# Antibody substitutions against the bacterial ribonuclease P protein

The site on the protein component of bacterial ribonuclease P posed a mixed chemical problem. Lysine and arginine side chains lay among small hydrophobic patches and polar groups, spread across helices, strands and loops, so an antibody Fv had to cover nonpolar surface without leaving buried charges unpaired. All structures and outcomes described here were computed, and none was measured in an experiment.

Target sequence: MQSRHRLTGSKRFSQIHVEGSSAANRLLVIRYLANGSDCSRFGFLVSKRIGNAVVRNRVKRRLREAVRLNPVKEGWDALFIARRGAETAGFQELKDATDNLLRRADLVDTRPQPTGPGQTVDQPASRDSTDVPTDGFA

Starting Fv: VH: EVQLVQSGAEVKKPGASVKVSCKASGYTFTDYYIHWVRQAPGQGLEWIGYINPDDGKTTYRRKFQGRVTMTADTSTSTVYMELSSLRSEDTAVYYCARLDDYLSALAYWGQGTLVTVSS VL: DVQVTQSPSSLSASVGDRVTITCRSSQSLLDLKSWNGLSWYLHKPGKAPQLLIYEIIDRASGVPDRFSGSGSGTDFTLTISSLQPEDFATYYCQQSIRGTFTFGQGTKVEIK

Predicted starting complex, target first:
Amino acid sequence: MQSRHRLTGSKRFSQIHVEGSSAANRLLVIRYLANGSDCSRFGFLVSKRIGNAVVRNRVKRRLREAVRLNPVKEGWDALFIARRGAETAGFQELKDATDNLLRRADLVDTRPQPTGPGQTVDQPASRDSTDVPTDGFA
Amino acid sequence: EVQLVQSGAEVKKPGASVKVSCKASGYTFTDYYIHWVRQAPGQGLEWIGYINPDDGKTTYRRKFQGRVTMTADTSTSTVYMELSSLRSEDTAVYYCARLDDYLSALAYWGQGTLVTVSS
Amino acid sequence: DVQVTQSPSSLSASVGDRVTITCRSSQSLLDLKSWNGLSWYLHKPGKAPQLLIYEIIDRASGVPDRFSGSGSGTDFTLTISSLQPEDFATYYCQQSIRGTFTFGQGTKVEIK
Repeated sequence: MQSRHRLTGSKRFSQIHVEGSSAANRLLVIRYLANGSDCSRFGFLVSKRIGNAVVRNRVKRRLREAVRLNPVKEGWDALFIARRGAETAGFQELKDATDNLLRRADLVDTRPQPTGPGQTVDQPASRDSTDVPTDGFA
Repeated sequence: EVQLVQSGAEVKKPGASVKVSCKASGYTFTDYYIHWVRQAPGQGLEWIGYINPDDGKTTYRRKFQGRVTMTADTSTSTVYMELSSLRSEDTAVYYCARLDDYLSALAYWGQGTLVTVSS
Repeated sequence: DVQVTQSPSSLSASVGDRVTITCRSSQSLLDLKSWNGLSWYLHKPGKAPQLLIYEIIDRASGVPDRFSGSGSGTDFTLTISSLQPEDFATYYCQQSIRGTFTFGQGTKVEIK
């Protein structure tokens, strides 16, 4: 996920937690708030209760990839919060959970896409692949 | 480590004002909102509102609009809640509280401040 | 103004009983408005409230497995699978909607 799409800062996280909207399923919670800009940003919170740093970083990395594979609307800040069970879920389960929340939050861009061989829309791959190591991002 | 320590009990007459303090420690004060919740005797918990200590913006439950004022002092890491035009039904224990880092739920609570309004 | 109603307002039960408390929003979150979460708290006289459950089903740190949450839409439940002597308290649900917080009126659980 490119850095322009990374949500950072404890103050903004607190604002989203207090003022934002949310939806949840068995594996994840999403909290989201409009940001008034031309770019959406995503944060991934994985509590120490989920596992050690290796486990938490793997969960965050998989969630980033799941979000990247979606055609998301611009102008939103969103936090994905891992629930207990996310650490043992397969990638497809995490992707299905991510897709479910993005749809329920109305964050999926449904504009017509080119049809052709292969992929629908090129998205930038995560540049860093590594996770943000702070507890606020998990 | 996160701690919220409130000022002591107050006794007030009807029509007066009360100002309750909540001193925060163990975290970056301006990064988190402080909520206020009260419980009158024999009643349930009642949310009053919150303040963002970073910019001083507040949100109050409609019932308290016009009687409550919340302020923050970043130099002392302290939030204040002032309730004016006190009535007997404002007798309650008043709590400050903060969300957890990962949760949208009030995980850290002050010890409470009893405010008694009596003639 | 959204009201949140708990049922029952009080109950008496014996140690070992299964207890269920319900929480219902007076205004449906299914009105296509944003949903902001549901939490459960335990409150004992002379103590600060204690978070039990957040985001409908997740237990807070240190909360025993006998506490569980469930529900969706307008109807949510807290279940205590095997009531213990330390569980006598008043329980509150709490919803946040559009940046405001609303508590239910409480359910007092008395141990026989």

Residues were numbered sequentially along each chain, not by an antibody convention. Each trial was made from, and compared with, the incumbent, meaning the best design up to that point.

## Trial 1: heavy-chain D54E, light-chain W35E/E55V

Heavy-chain D54E with light-chain W35E/E55V was expected to give a stronger binder, and this variant became the incumbent. In CDR-L1, Trp35 had rested against target Ser22. Glu35 kept a hydrogen bond to that serine, touched target Ala23 and formed a salt bridge with target Arg104, a natural partner for a carboxylate.

The other substitutions each gave up a salt bridge: heavy-chain Glu54 in CDR-H2 merely lay against target Lys11, and light-chain Val55 in CDR-L2 kept contact with target Val29 but lost Arg31. The pose also shifted, and this trial alone could not assign the gain to one substitution.

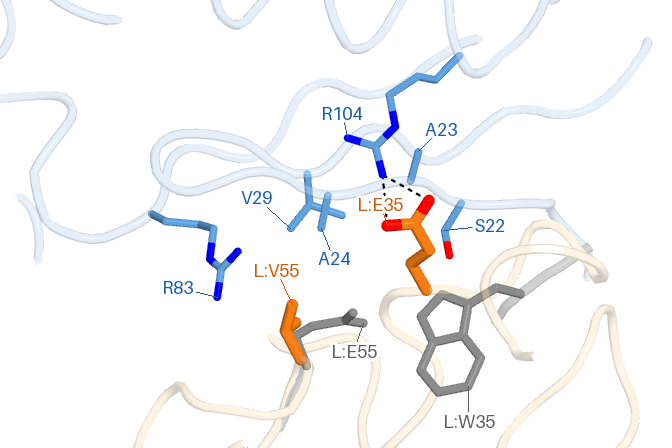
Light-chain W35E/E55V near target Ser22, Ala23, Val29, Arg83 and Arg104, with the old binder laid onto the new pose, old side chains gray, new ones orange and target residues blue. Throughout, dashed lines are the polar contacts of just the one model drawn; the text follows the consensus of the predictions, so the two can differ.

## Trial 2: light-chain E35D/D58Y

A weaker binder was expected from light-chain E35D/D58Y, so the incumbent stayed. The shorter Asp35 still paired with target Arg104, whereas Tyr58 in CDR-L2 replaced a salt bridge to target Arg83 with simple packing. Losing that charge pair was a plausible cost, although the pose moved and neither substitution was tested alone.

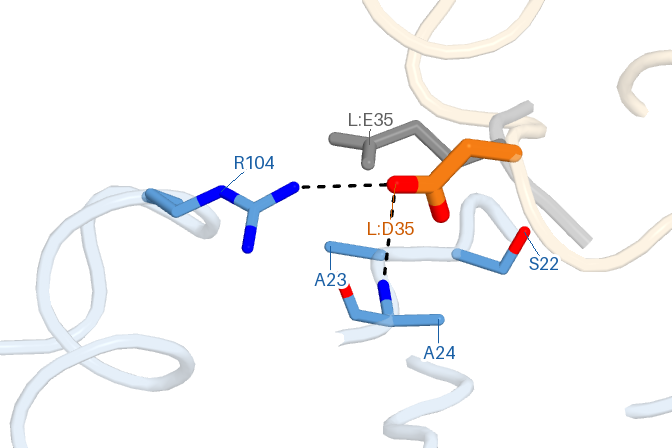
Light-chain E35D beside target Ser22, Ala23, Ala24 and Arg104.

## Trial 3: light-chain R98K

Light-chain R98K was expected to bind about as well as the incumbent and was not kept. Arg98 in CDR-L3 had leaned on target Ser21, while lysine only grazed the stretch from Val18 to Ser21. The arginine's closer contact apparently contributed little.

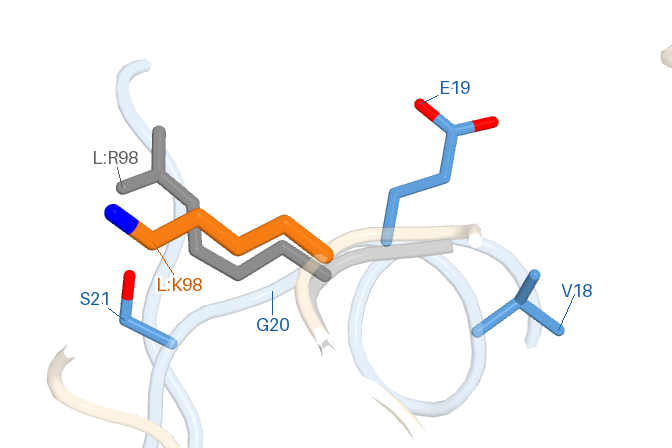
Light-chain R98K beside target Val18, Glu19, Gly20 and Ser21.

## Trial 4: light-chain R59Y

With light-chain R59Y, expected binding was essentially unchanged, and the incumbent remained. Arg59 in CDR-L2 had made a backbone-mediated hydrogen bond with target Arg49. Tyrosine instead lay against Phe137 near the target's C-terminus. This aromatic contact, accompanied by gains and losses elsewhere, brought no evident net benefit.

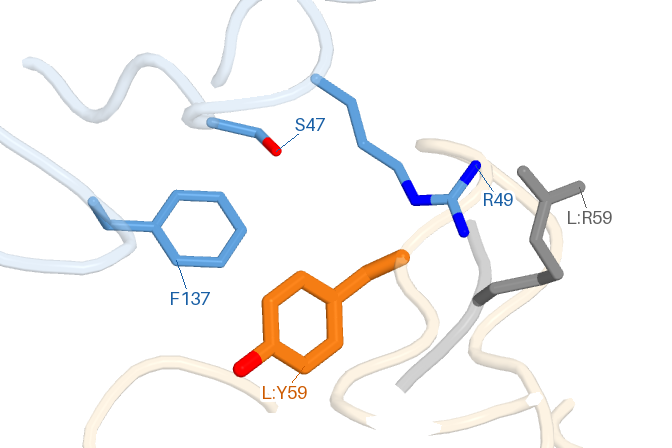
Light-chain R59Y with target Ser47, Arg49 and Phe137, the old binder laid onto the new pose.

## Trial 5: heavy-chain D31W

Heavy-chain D31W was expected to make neither a stronger nor a weaker binder and was set aside. In CDR-H1, both residues touched target Ser10 and made a backbone hydrogen bond to Ser14, and tryptophan also reached Lys11. A bond through the backbone needs no particular side chain, which may explain the tolerance.

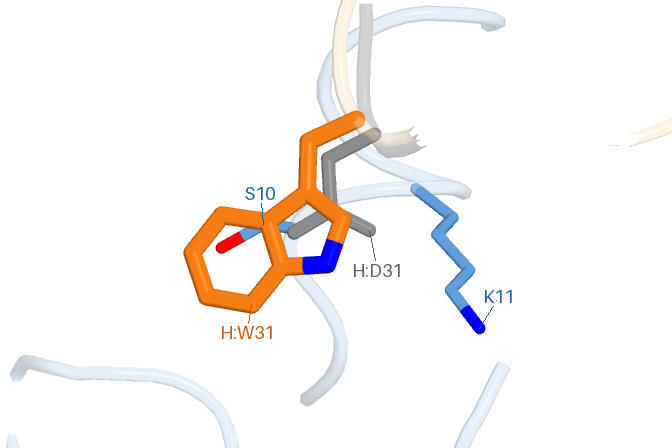
Heavy-chain D31W beside target Ser10 and Lys11.

## Trial 6: light-chain I57E/D58L/G99L

The light-chain I57E/D58L/G99L variant was expected to be a far weaker binder and was dropped. Leu58 lost the salt bridge to target Arg83, but Glu57 supplied another. In CDR-L3, Gly99 had shared a backbone-to-backbone hydrogen bond with target Val18. Leucine lost it and sat against target Glu19, while heavy-chain Leu99 also lost contact with Val18.

Glycine permits close approaches and backbone shapes that leucine disfavors, so disruption around Val18 was a reasonable explanation, though the substitutions were not separated.

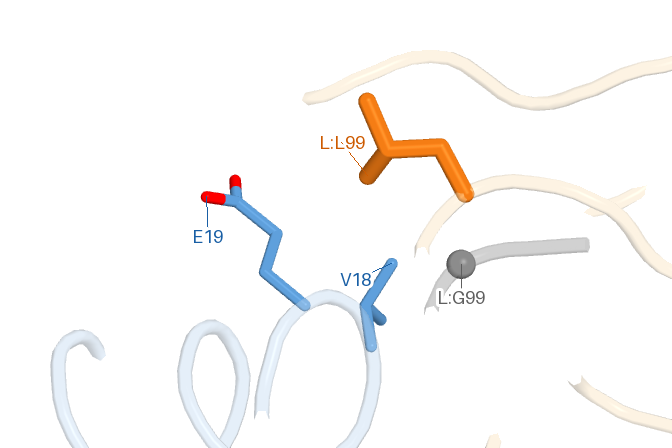
Light-chain G99L beside target Val18 and Glu19.

## Trial 7: heavy-chain L99F/Y102N, light-chain G37Q

Combining heavy-chain L99F/Y102N with light-chain G37Q was expected to yield a much weaker binder, leaving the incumbent in place. In CDR-H3, Phe99 preserved contact with target His17 and Val18, but the small, polar Asn102 gave up the tyrosine's packing against target Leu45, Val46 and Ser47.

Light-chain Gln37 gained hydrogen bonds to target Ser22 and Arg31, while its neighbor Asn36 lost its hold on Ser22. Either the uncovered patch or the rearranged polar network could have been responsible.

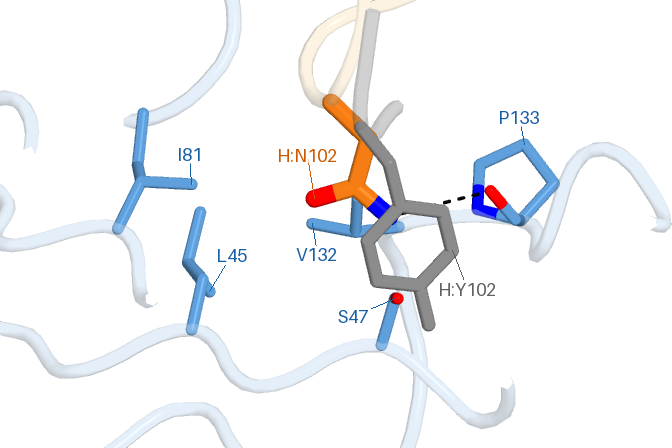
Heavy-chain Y102N with target Leu45, Ser47, Ile81, Val132 and Pro133, the old binder laid onto the new pose.

## Trial 8: light-chain R59H

Light-chain R59H left expected binding about level and was not adopted. Histidine lost the hydrogen bond to target Arg49 and only brushed that residue. Together with the tyrosine result, this suggested that the interface depended little on this side chain.

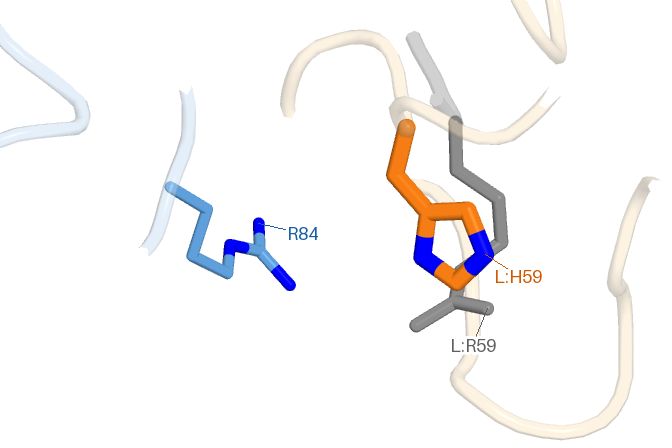
Light-chain R59H near target Arg84.

## Trial 9: heavy-chain Y33F

A binder of similar strength was expected from heavy-chain Y33F, so Tyr33 stayed. Removing the hydroxyl in CDR-H1 removed a hydrogen bond to target Glu19, but the ring still covered target Gln15 and Val18. Heavy-chain Tyr50 picked up a bond to Glu19, possibly compensating.

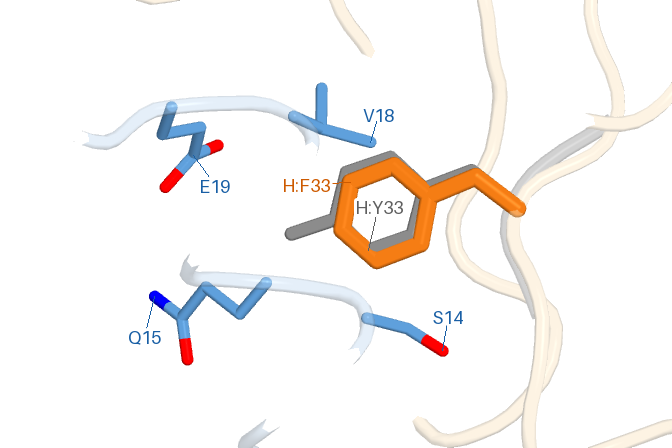
Heavy-chain Y33F beside target Ser14, Gln15, Val18 and Glu19.

## Trial 10: heavy-chain Y33E/E54I

Heavy-chain Y33E/E54I was expected to produce a far weaker binder and was discarded. The variant could not be placed reliably on the target, so no new contacts could explain the result. On chemical grounds, Glu33 would have replaced a ring against target Val18 with a negative charge near Glu19, and Ile54 would have removed an acid beside target Lys11.

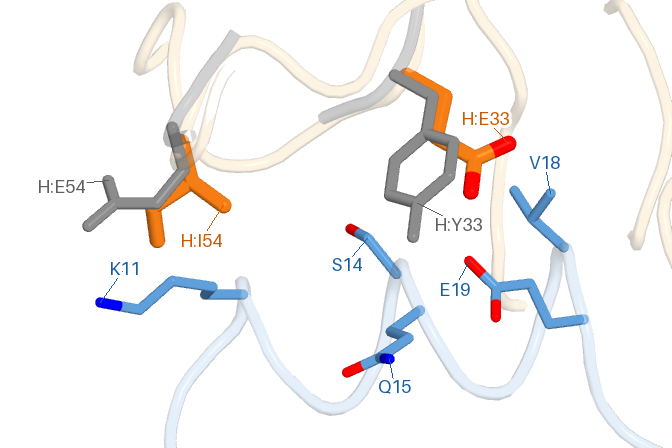
Heavy-chain Y33E/E54I laid onto the earlier design's pose, with target Lys11, Ser14, Gln15, Val18 and Glu19.

## Trial 11: light-chain V55E

The reversion light-chain V55E was expected to bind much like the incumbent, which was retained. Glutamate exchanged contact with target Val29 for a salt bridge to Arg31 and a backbone hydrogen bond to Arg83, while CDR-L1 contacts moved from target Ser22 toward Ala24. These changes seemed to balance, implying that E55V had not driven the gain in trial 1.

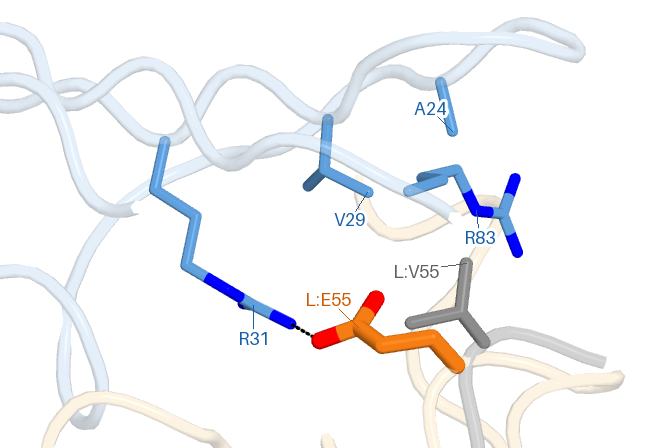
Light-chain V55E among target Ala24, Val29, Arg31 and Arg83.

## Trial 12: light-chain S34D/N36I/V55E

Light-chain S34D/N36I/V55E was expected to be a weaker binder and was not carried forward. Asp34 gained a hydrogen bond to target Ser22, whereas Ile36 kept the packing against Ser22 and Val29 but lost the asparagine's hydrogen bonds. Glu55 bonded to target Arg83 without bridging to Arg31. Because V55E alone had been neutral, the cost probably arose from the CDR-L1 substitutions or their interplay with it.

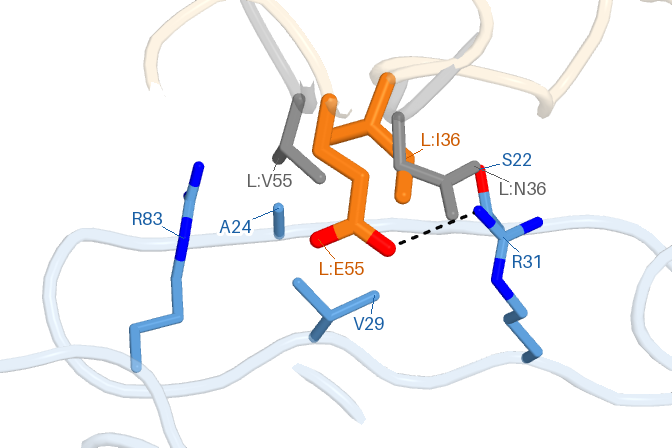
Light-chain N36I/V55E with target Ser22, Ala24, Val29, Arg31 and Arg83.

## Trial 13: heavy-chain E54D

The reversion heavy-chain E54D was expected to be a stronger binder and became the incumbent. Glutamate had only touched target Lys11, while aspartate, one methylene shorter, also formed a salt bridge with it. Heavy-chain Tyr33 gained packing against target Glu19 as well. With charge unchanged, better placement of the carboxylate was the likely reason.

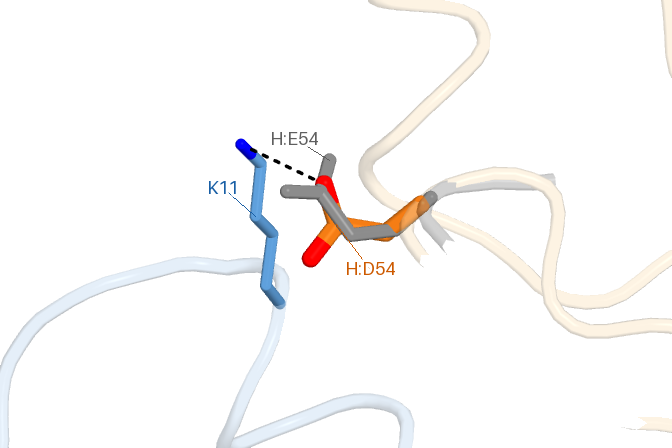
Heavy-chain E54D beside target Lys11.

## Trial 14: heavy-chain L103N, light-chain V55E

A stronger binder was expected from heavy-chain L103N with light-chain V55E, and both were kept. Glu55 regained its links to target Arg31 and Arg83. In CDR-H3, Leu103 had made no lasting target contact and Asn103 scarcely reached His17, while elsewhere heavy-chain Tyr32 settled against target Ser10 and Ser14.

The earlier neutral result for V55E pointed toward L103N or the combination. However, L103N was never tested alone, and its own contacts did not explain the gain.

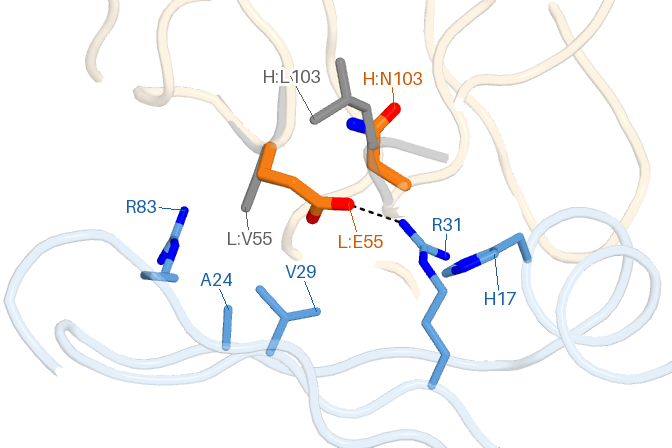
Heavy-chain L103N and light-chain V55E with target His17, Ala24, Val29, Arg31 and Arg83.

## The resulting design: heavy-chain L103N, light-chain W35E

The trial 14 variant was the best overall. It had a confidently predicted interface and was expected to be a far stronger binder than the start, from which it differed only by heavy-chain L103N and light-chain W35E.

Final Fv: VH: EVQLVQSGAEVKKPGASVKVSCKASGYTFTDYYIHWVRQAPGQGLEWIGYINPDDGKTTYRRKFQGRVTMTADTSTSTVYMELSSLRSEDTAVYYCARLDDYNSALAYWGQGTLVTVSS VL: DVQVTQSPSSLSASVGDRVTITCRSSQSLLDLKSENGLSWYLHKPGKAPQLLIYEIIDRASGVPDRFSGSGSGTDFTLTISSLQPEDFATYYCQQSIRGTFTFGQGTKVEIK

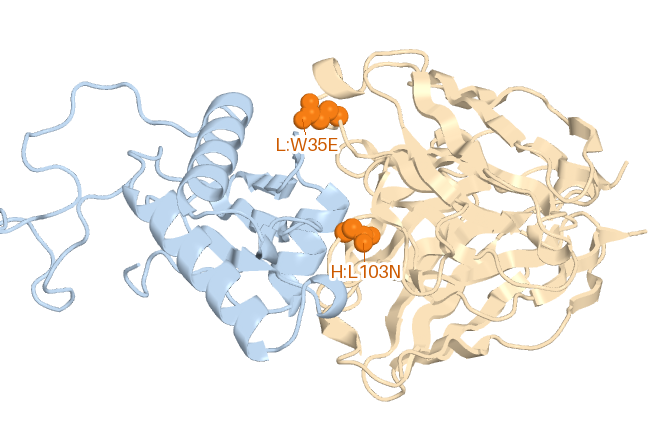
The whole final complex, with the target pale blue, the binder pale orange and side chains that differ from the start as orange spheres.

## What the target wanted from a binder

The predictions favored acids placed to meet the target's basic residues: heavy-chain Asp54, in preference to glutamate, at Lys11; light-chain Glu35 at Arg104; and light-chain Asp58 at Arg49 and Arg83. Light-chain Glu55 paired with target Arg31, although valine did about as well in a direct comparison.

The favored design also covered target Val18 with a ring at heavy-chain position 33 and with heavy-chain Leu99, and target Leu45 with heavy-chain Tyr102. Light-chain Gly99 and Asn36 supplied hydrogen bonds to target Val18 and Ser22, respectively, and heavy-chain position 103 carried a polar asparagine. Heavy-chain position 31 and light-chain positions 59 and 98 tolerated the substitutions tried.

Judging from combined substitutions, the predictions argued against removing the light-chain acid at 58, adding bulk at light-chain Gly37 or Gly99, making light-chain Asn36 hydrophobic, or replacing the heavy-chain rings at 33 and 102 with smaller charged or polar side chains.